Comparing nanobody variants against Glutaredoxin 4

The target is Glutaredoxin 4: MSTTIEKIQRQIAENPILLYMKGSPKLPSCGFSAQAVQALAACGERFAYVDILQNPDIRAELPKYANWPTFPQLWVDGELVGGCDIVIEMYQRGELQQLIKETAAKYKSEEPDAE

The starting nanobody, numbered sequentially along its chain, is: QVQLVESGGGLVQAGGSLRLSCAASGFDIFLRRMGWYRQAPGKQRELVAAIRYVVNIEYADFVEGRFTISRGNAKNTVYLQMNSLSVEDTAVYYCATLPSRIRKGEKSYWGQGTQVTVSS

Predicted complex (target, then binder):
């Protein structure tokens, strides 16, 4: 198992709502990433992201790992939800909002205590 | 209150087909990983197929392309289309929610099961 695949697995396990995208939520670098992150942000819950333009190892390996060839990729509760078109469709149906709220609620009680 | 109700089982000749349904209430199925399990007399319960979201589908090796899991979110129902049935497929088939892959200790809910009997 490559160190990049181990990094991807850790990111997915540690971040219940995770978006792999081109650019950042404040400055998306392509229209598909911009649409996906806009829909995700509109759900009103915190999420993590990885800018794959800043992480060329992840950009190269994640499509094979996920069996999904494109970006953005939304991962929720450890599993791939889909790319831009799936995310937008789920948002239009109200399904994305419900999924994101339920996931955020599921993991709130698992925040580690600070010392 | 979470409830899972299976239907569509019965007696079928070898080579035949059945379609199982699992009607869910008390939660929306697109929020959970859903699966079909089976248990033959004297054997352990084993996974047949699982589905989450749109693209996350898995099958047990013994399915060999004969079964298809799907869901209808509008009817809040999970389906198992079973084709090319053989005597070895005879079992009680259960619908279940599966725990999160990353959150340990998540509770699973089970239906009461539906009998599938394949005669030769």
């Amino acid at each position: 198992m490559s160190t990049t695949i181990e990094k991807i697995q850790r990111q997915i396990a540690e971040n219940p709502i995770l978006l792999y995208m081109k650019g950042s939520p404040k400055l998306p670098s392509c229209g598909f990433s911009a649409q996906a992150v806009q829909a995700l942000a509109a759900c009103g819950e915190r999420f993590a992201y990885v800018d794959i333009l800043q992480n060329p190892d992840i950009r190269a390996e994640l499509p094979k790992y996920a069996n999904w060839p494109t970006f953005p990729q939304l991962w929720v509760d450890g599993e791939l939800v889909g790319g831009c078109d799936i995310v937008i469709e789920m948002y239009q149906r109200g399904e994305l909002q419900q999924l994101i709220k339920e996931t955020a609620a599921k993991y709130k009680s698992e925040e580690p205590d600070a010392e | 209150q979470v409830q899972l109700v299976e239907s569509g089982g019965g007696l079928v000749q070898a080579g035949g087909s059945l379609r199982l349904s699992c009607a869910a209430s008390g939660f929306d199925i697109f929020l959970r990983r859903m699966g079909w399990y089976r248990q033959a007399p004297g054997k352990q319960r084993e996974l047949v197929a699982a589905i989450r979201y749109v693209v996350n589908i898995e099958y047990a090796d013994f399915v060999e392309g004969r079964f298809t899991i799907s869901r209808g979110n509008a009817k809040n129902t999970v389906y198992l289309q079973m084709n090319s049935l053989s005597v070895e497929d005879t079992a009680v088939y259960y619908c279940a929610t599966l725990p999160s892959r990353i959150r340990k200790g998540e509770k699973s809910y089970w239906g009461q099961g539906t009998q599938v009997t394949v005669s030769s």

All structures and binding effects described here are computed predictions, and none is an experimental measurement.

The first mutant pairs D28N in CDR1 with I102L in CDR3, and predicted affinity rises. The binder's N28 keeps the hydrogen bond that aspartate made to target Q98, now without the charge. Its L102 sits against target A13, D77, G78 and Y107, just as isoleucine did. These unchanged contacts do not explain the gain, and neither swap can be credited alone. Both enter the template, the best design so far, on which each new mutant is built.

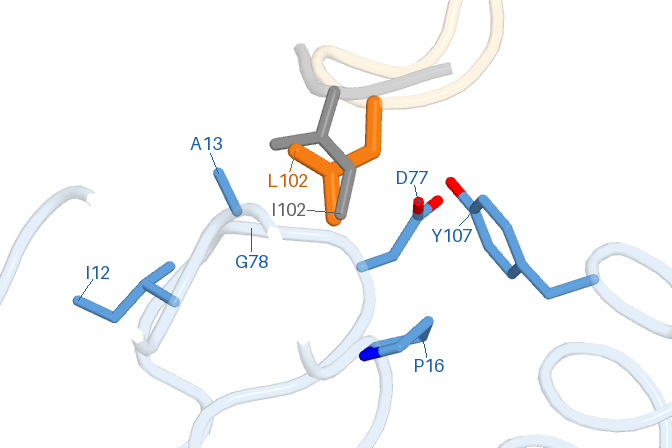
I102L near target A13, D77, G78 and Y107, with the old side chain in gray, the new one in orange and target residues in blue. Dashes in these pictures mark polar contacts in a single prediction; a bond that most other predictions lack is treated as absent in the text.

With R33Y in CDR1, computed binding goes down sharply. The template's R33 only grazes target E79, yet the tyrosine version has no reliable bound structure. Arginine may supply useful positive charge near this acidic residue, or the ring may fit poorly. R33 stays.

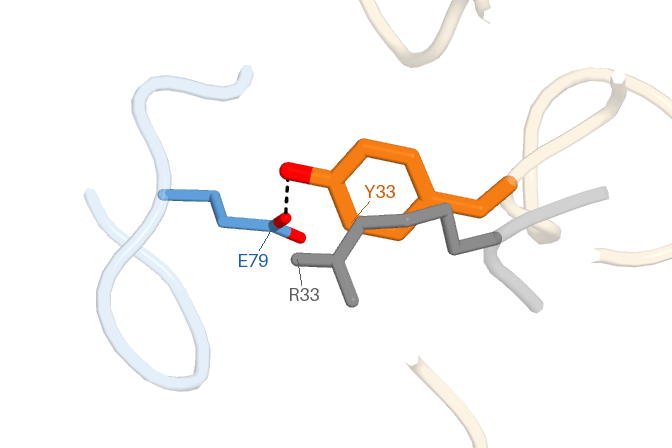
R33Y beside target E79.

L31I, also in CDR1, is predicted to be advantageous. Leucine lies against Q98, L99 and E102 on a target helix, while isoleucine keeps L99 and E102. Elsewhere, binder N56 gains a hydrogen bond to the backbone of target L80. Branching closer to the backbone may let the nanobody settle a little differently while keeping this spot hydrophobic. I31 joins the template.

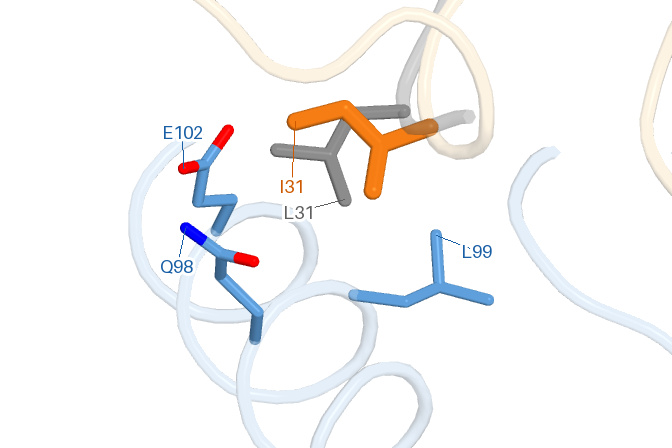
L31I with target Q98, L99 and E102.

Combining I31V, Y53I and L102Y, one swap in each CDR, gives a mutant that ranks far lower. In the template, I31 and Y53 both touch target L99, and L102 rests between target A13 and Y107. The mutant cannot be placed with confidence, so its contacts are unknown. Shrinking two side chains could leave gaps and enlarging the third could cause crowding. None of the swaps is kept.

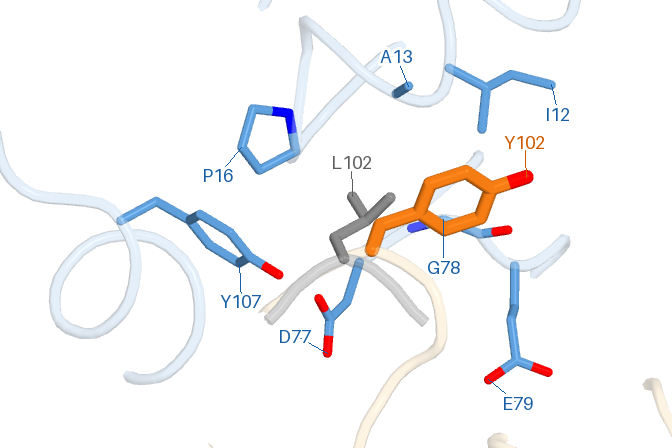
L102Y laid onto the template's pose, near target A13, D77, G78 and Y107.

Predicted affinity decreases with R103G in CDR3. Arginine lies along target K106 and Y107 and hydrogen bonds to the K106 backbone, whereas glycine hardly reaches Y107. Binder S100 and E106 pick up contacts with target K106, but apparently too little to make up for the missing side chain or a floppier loop. The template keeps arginine.

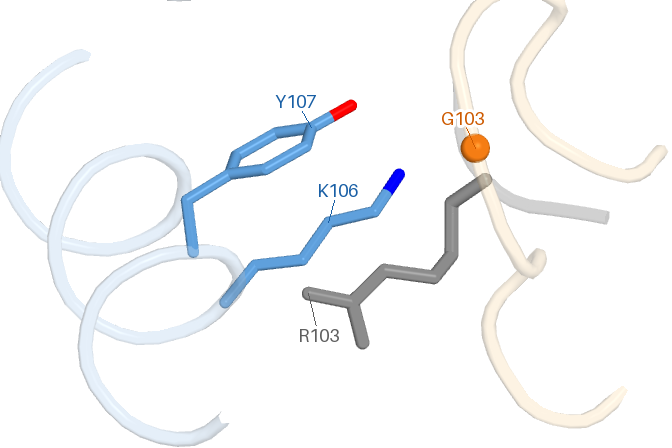
R103G next to target K106 and Y107.

The next mutant carries I29V in CDR1, Y53L in CDR2 and R103M in CDR3, and it ranks higher. Leucine gives up tyrosine's hydrogen bond to the target V76 backbone and its contact with E79, but retains the hydrophobic partners V81 and L99. Methionine loses arginine's backbone hydrogen bond while lying against target K106, Y107 and E110. Binder position 29 has no lasting contact before or after. Nonpolar packing seems sufficient at 53 and 103, though the gain belongs to the set, and all three swaps carry forward.

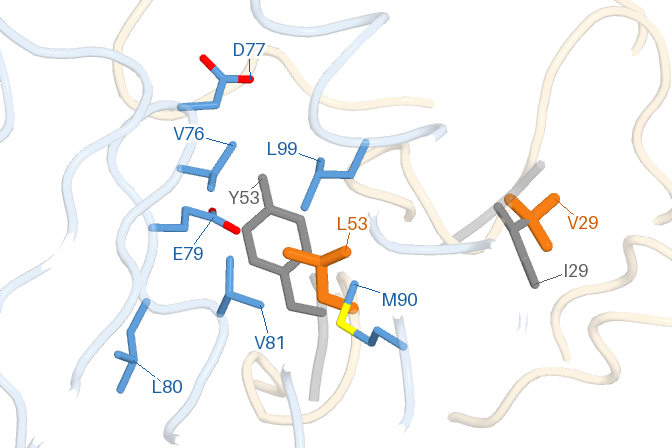
Y53L and I29V, with target V76, E79, V81 and L99.

I31L in CDR1, with L53M and N56Y in CDR2, is predicted to be very damaging. The template's I31 and L53 share target L99, and its N56 hydrogen bonds to the target L80 backbone. No dependable pose emerges for the mutant. A large ring in place of the small amide is one plausible cause, and leucine at 31 has already ranked below isoleucine. The template is unchanged.

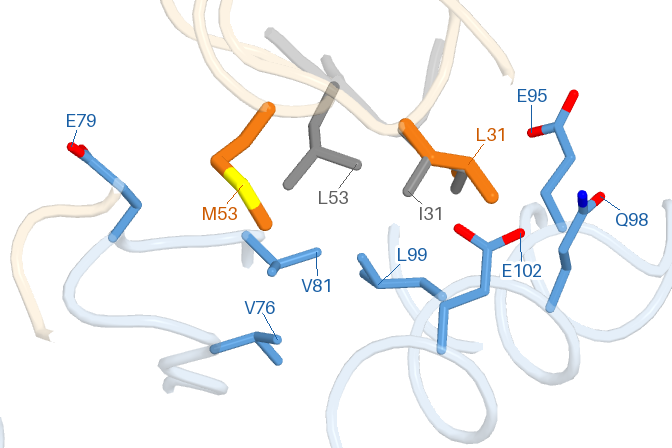
I31L and L53M near target V81, Q98 and L99.

When V55L and N56Y in CDR2 come with E106W in CDR3, predicted affinity falls steeply. The old side chains provide packing on target W68 and L80, a hydrogen bond to the L80 backbone and a salt bridge to target K106, respectively. The new arrangement is uncertain, but tryptophan cannot form that salt bridge, and N56Y is again a suspect without being tested alone. The mutant is set aside.

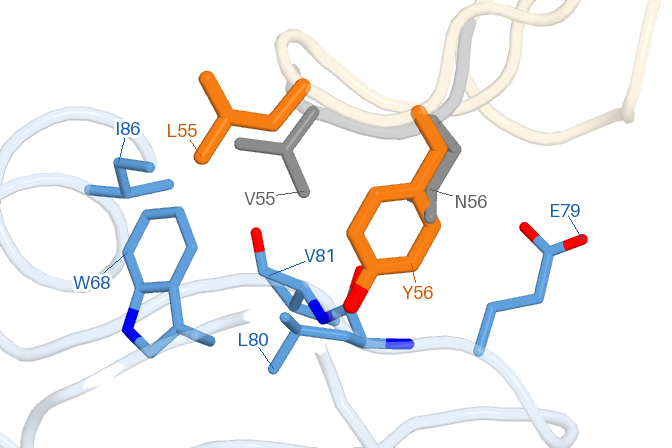
V55L and N56Y laid onto the template's pose, beside target W68, L80 and V81.

V55I alone, in CDR2, makes computed binding go up. Isoleucine keeps valine's contacts with target W68 and L80 and also reaches V81, while neighboring binder V54 now touches target M90. The extra carbon probably fills this hydrophobic patch more fully while preserving valine's branched shape. I55 goes into the template.

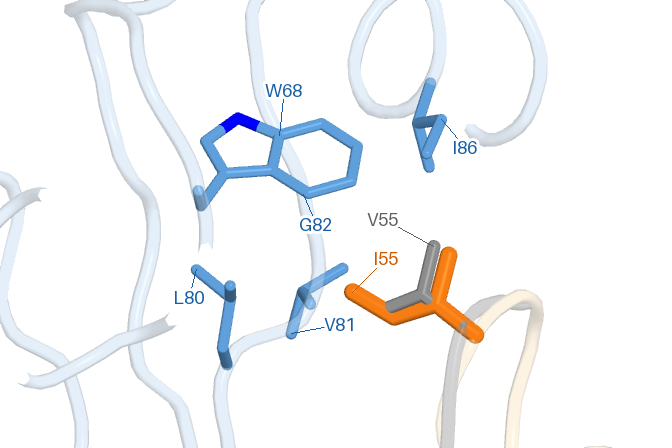
V55I against target W68, L80 and V81.

A mutant with N56V in CDR2 and M103V in CDR3 ranks much lower. It has no trustworthy bound structure, so only the old contacts offer clues. Valine lacks the polar side chain that suits N56 to the target L80 backbone, and it may be too short to cover target K106 and Y107 as methionine does. Neither swap is adopted.

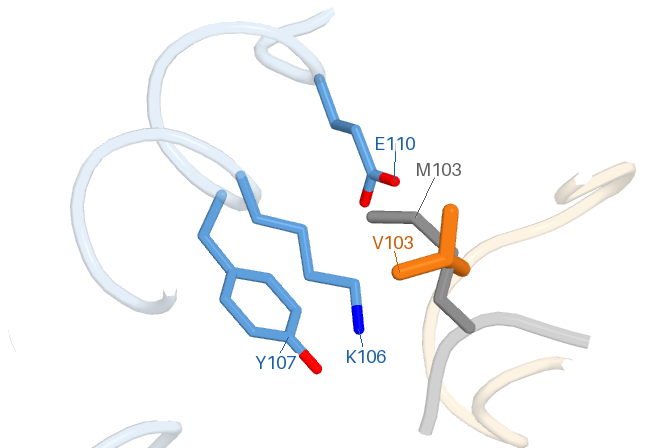
M103V with target K106, Y107 and E110.

Swapping in R33S in CDR1 plus M103D and E106R in CDR3 brings a large decrease in predicted affinity. Serine loses the faint contact with target E79. Aspartate forms a salt bridge to target K106 but leaves Y107, and arginine puts a positive charge beside that lysine, where glutamate had paired with it. Binder N28 also loses its hold on target Q98. Repulsion and lost packing probably outweigh the new salt bridge, and the template stands.

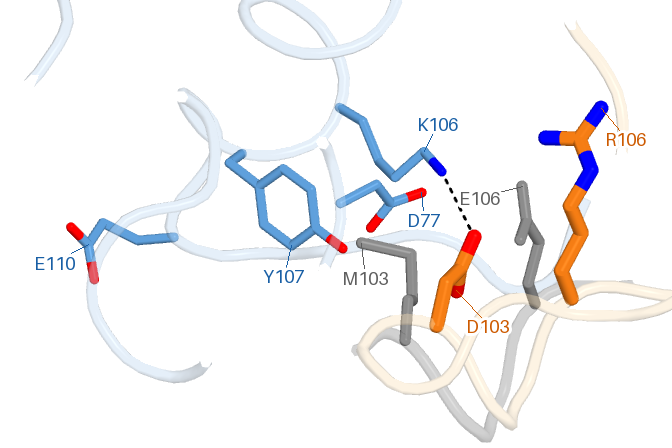
M103D and E106R near target K106 and Y107.

E106D in CDR3, on its own, ranks lower. The charge is the same, but aspartate is one carbon shorter, and the salt bridge to target K106 fades to a marginal touch. A new hydrogen bond from binder S100 to target Y107 does not compensate. The acid seems to need glutamate's reach, so E106 stays.

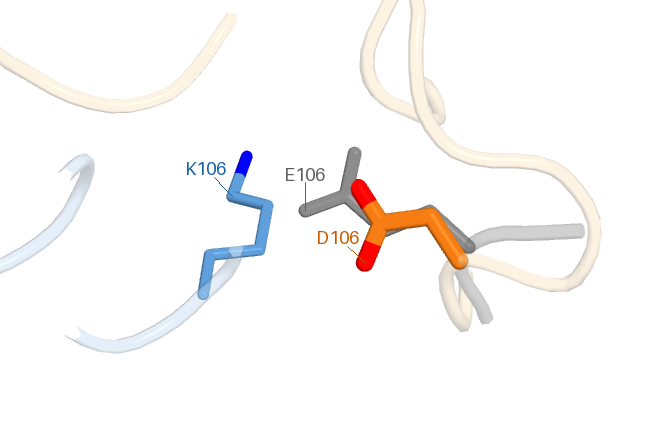
E106D beside target K106.

For F30H in CDR1, computed binding goes down by a wide margin. Phenylalanine rests on target M90 and E95, while the smaller, more polar histidine only brushes E95. Farther away, target D77 trades its salt bridge with binder R52 for one with binder R33. The hydrophobic ring may therefore help seat the whole interface, and the template retains it.

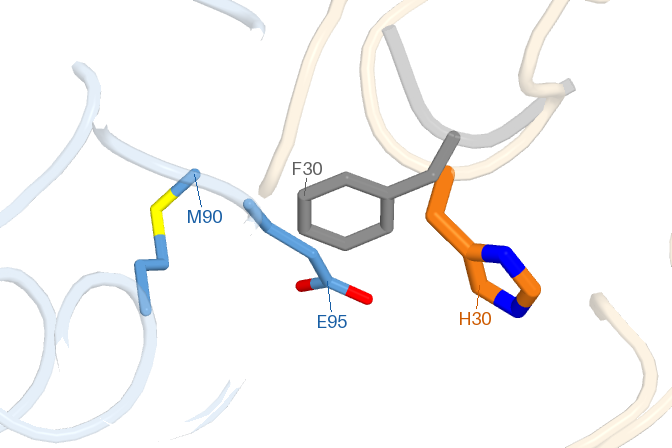
F30H with target M90 and E95.

Two CDR3 swaps, L102Y and K107Y, are together predicted to be strongly damaging. The template's L102 fits among target A13, D77, G78 and Y107, while its own K107 has no stable contact. The mutant's pose is unresolved. Crowding by tyrosine at 102 would fit both mutants that carry it, though neither isolates the swap. Both tyrosines are dropped.

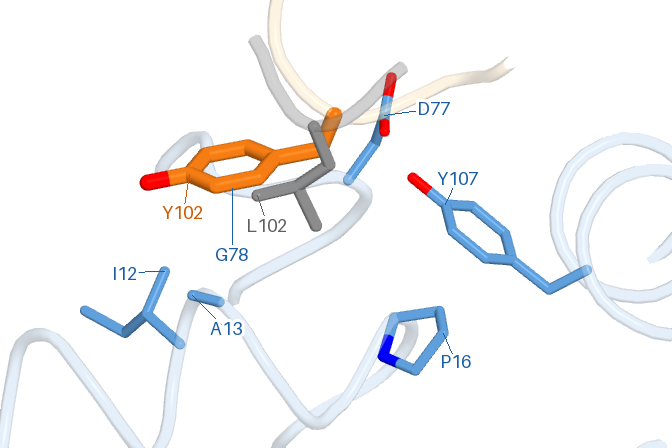
L102Y among target A13, D77, G78 and Y107.

Predicted affinity falls a long way when L53Y in CDR2 is paired with E106R in CDR3. Tyrosine recovers its hydrogen bond to the target V76 backbone and touches E79, V81 and L99, but binder V54 loses target M90 and binder I55 loses target V81. Arginine again replaces the salt bridge to target K106 with a like charge. Either the disturbed packing or the repulsion could contribute, and the template remains as it is.

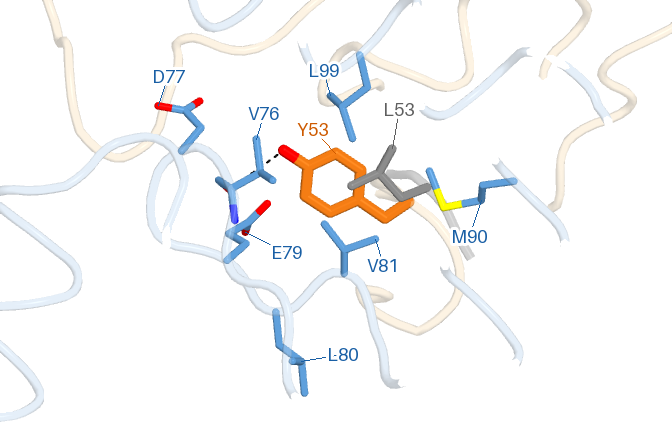
L53Y near target V76, E79, V81 and L99.

R52N in CDR2 together with L102I in CDR3 ranks far below the template. Binder R52 forms a salt bridge with target D77, despite lying near the positive target K106, and a short, neutral asparagine cannot reproduce it. No convincing pose is found. Isoleucine at 102 made the same contacts as leucine in the starting design, so suspicion leans toward R52N, without proof. Neither is kept.

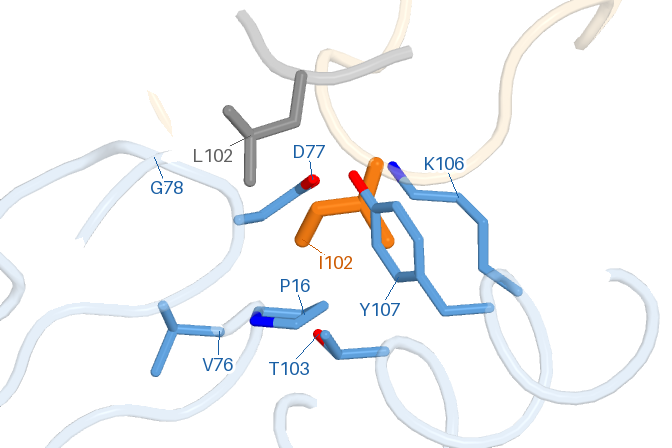
L102I laid onto the template's pose, near target D77, G78 and Y107.

With I31T, I55V and M103R, spread across the three CDRs, predicted affinity decreases greatly. Threonine keeps target L99 and hydrogen bonds to target E102, valine touches the same residues as isoleucine, and arginine regains its bond to the target K106 backbone. Meanwhile, binder N28, F30 and R52 lose packing on target Q98, M90 and D77, respectively. The added hydrogen bonds appear to be a poor trade for that fit, and the mutant is discarded.

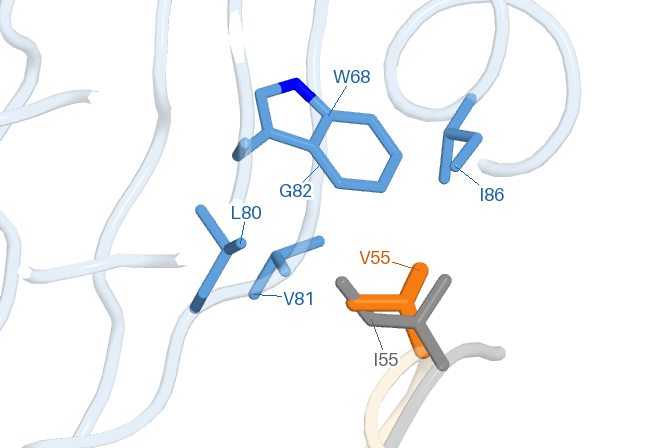
I55V against target W68, L80 and V81.

N56H in CDR2, joined by R101E and M103I in CDR3, sends computed binding far down. The template uses these positions to meet the target's L80 backbone, E79, and the K106 and Y107 pair. The mutant's placement is too uncertain to read. Glutamate beside the acidic E79 would be expected to repel, though the other swaps may also matter. The template keeps all three of its residues.

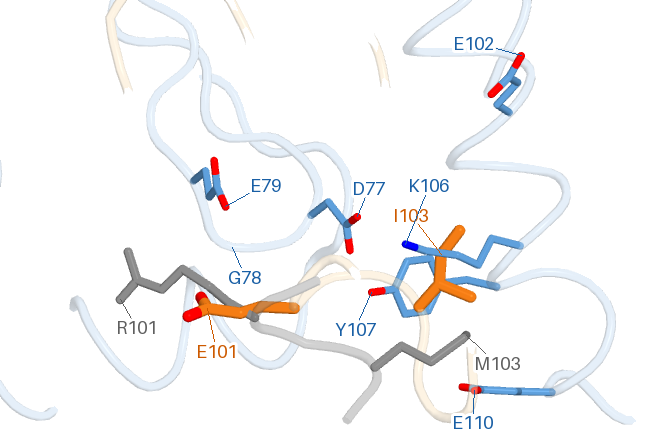
M103I and R101E laid onto the template's pose, with target E79, K106 and Y107.

R101K and L102V, both in CDR3, are predicted to be tolerated, ranking about level with the template. Lysine preserves the positive charge and the contact with target E79. Valine loses target G78 but still meets A13, D77 and Y107. Binder S100 loses its hydrogen bond to target K106, and binder E106 comes near the like-charged target D77, with little net effect. With no gain, the swaps are not carried forward.

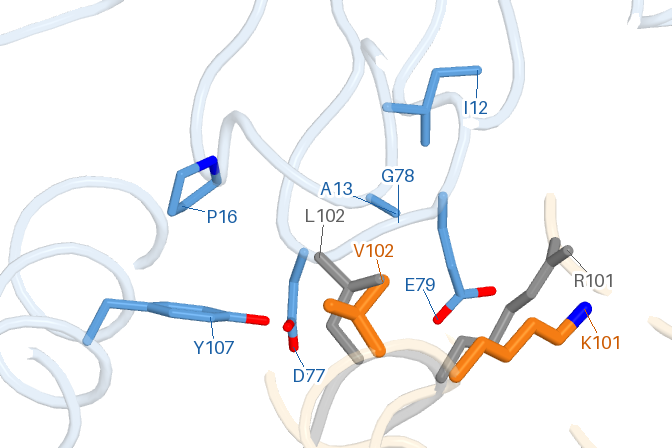
L102V and R101K near target A13, D77, E79 and Y107.

The best design overall carries D28N, I29V, L31I, Y53L, V55I, I102L and R103M. It ranks far higher than the start, and its interface is predicted with confidence.

Its sequence is: QVQLVESGGGLVQAGGSLRLSCAASGFNVFIRRMGWYRQAPGKQRELVAAIRLVINIEYADFVEGRFTISRGNAKNTVYLQMNSLSVEDTAVYYCATLPSRLMKGEKSYWGQGTQVTVSS

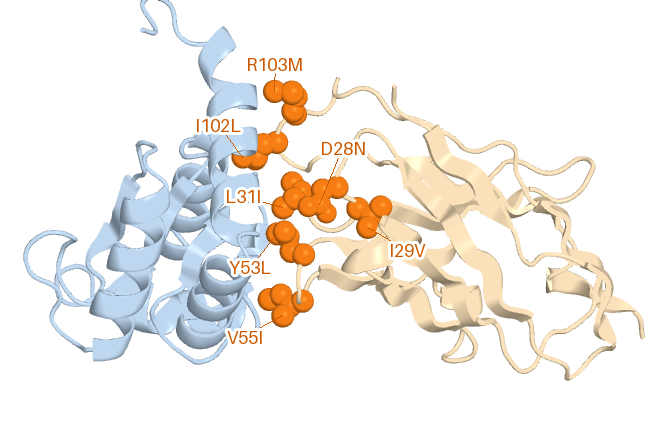
The final complex, with the target in pale blue, the binder in pale orange and side chains that differ from the start as orange spheres.

Against this target, the predictions favor closely fitted hydrophobic side chains in all three binder loops. In CDR1, that means F30 on target M90 and E95, and I31 on target Q98 and L99. In CDR2, it means L53 on target L99, V54 on target I86 and M90, and I55 on target W68, L80 and V81. CDR3 does best with an aliphatic residue at 102, between target A13 and Y107, and a long side chain such as methionine at 103, along target K106 and Y107.

Around that packing, the favored designs keep matched polar partners: binder R52 with target D77, a positive residue at 101 beside target E79, and a full-length glutamate at 106 reaching target K106. Small polar residues supply hydrogen bonds, from N28 to target Q98, N56 to the target L80 backbone, and S100 to target D77 and K106.

Single swaps argue against histidine at binder position 30, tyrosine at 33, glycine at 103 and aspartate at 106. Combined swaps warn, less directly, against tyrosine at 102, replacing R52 or N56, and reversing the charge at 101 or 106. In these predictions, an added hydrogen bond or salt bridge tends not to pay when packing is lost along with it.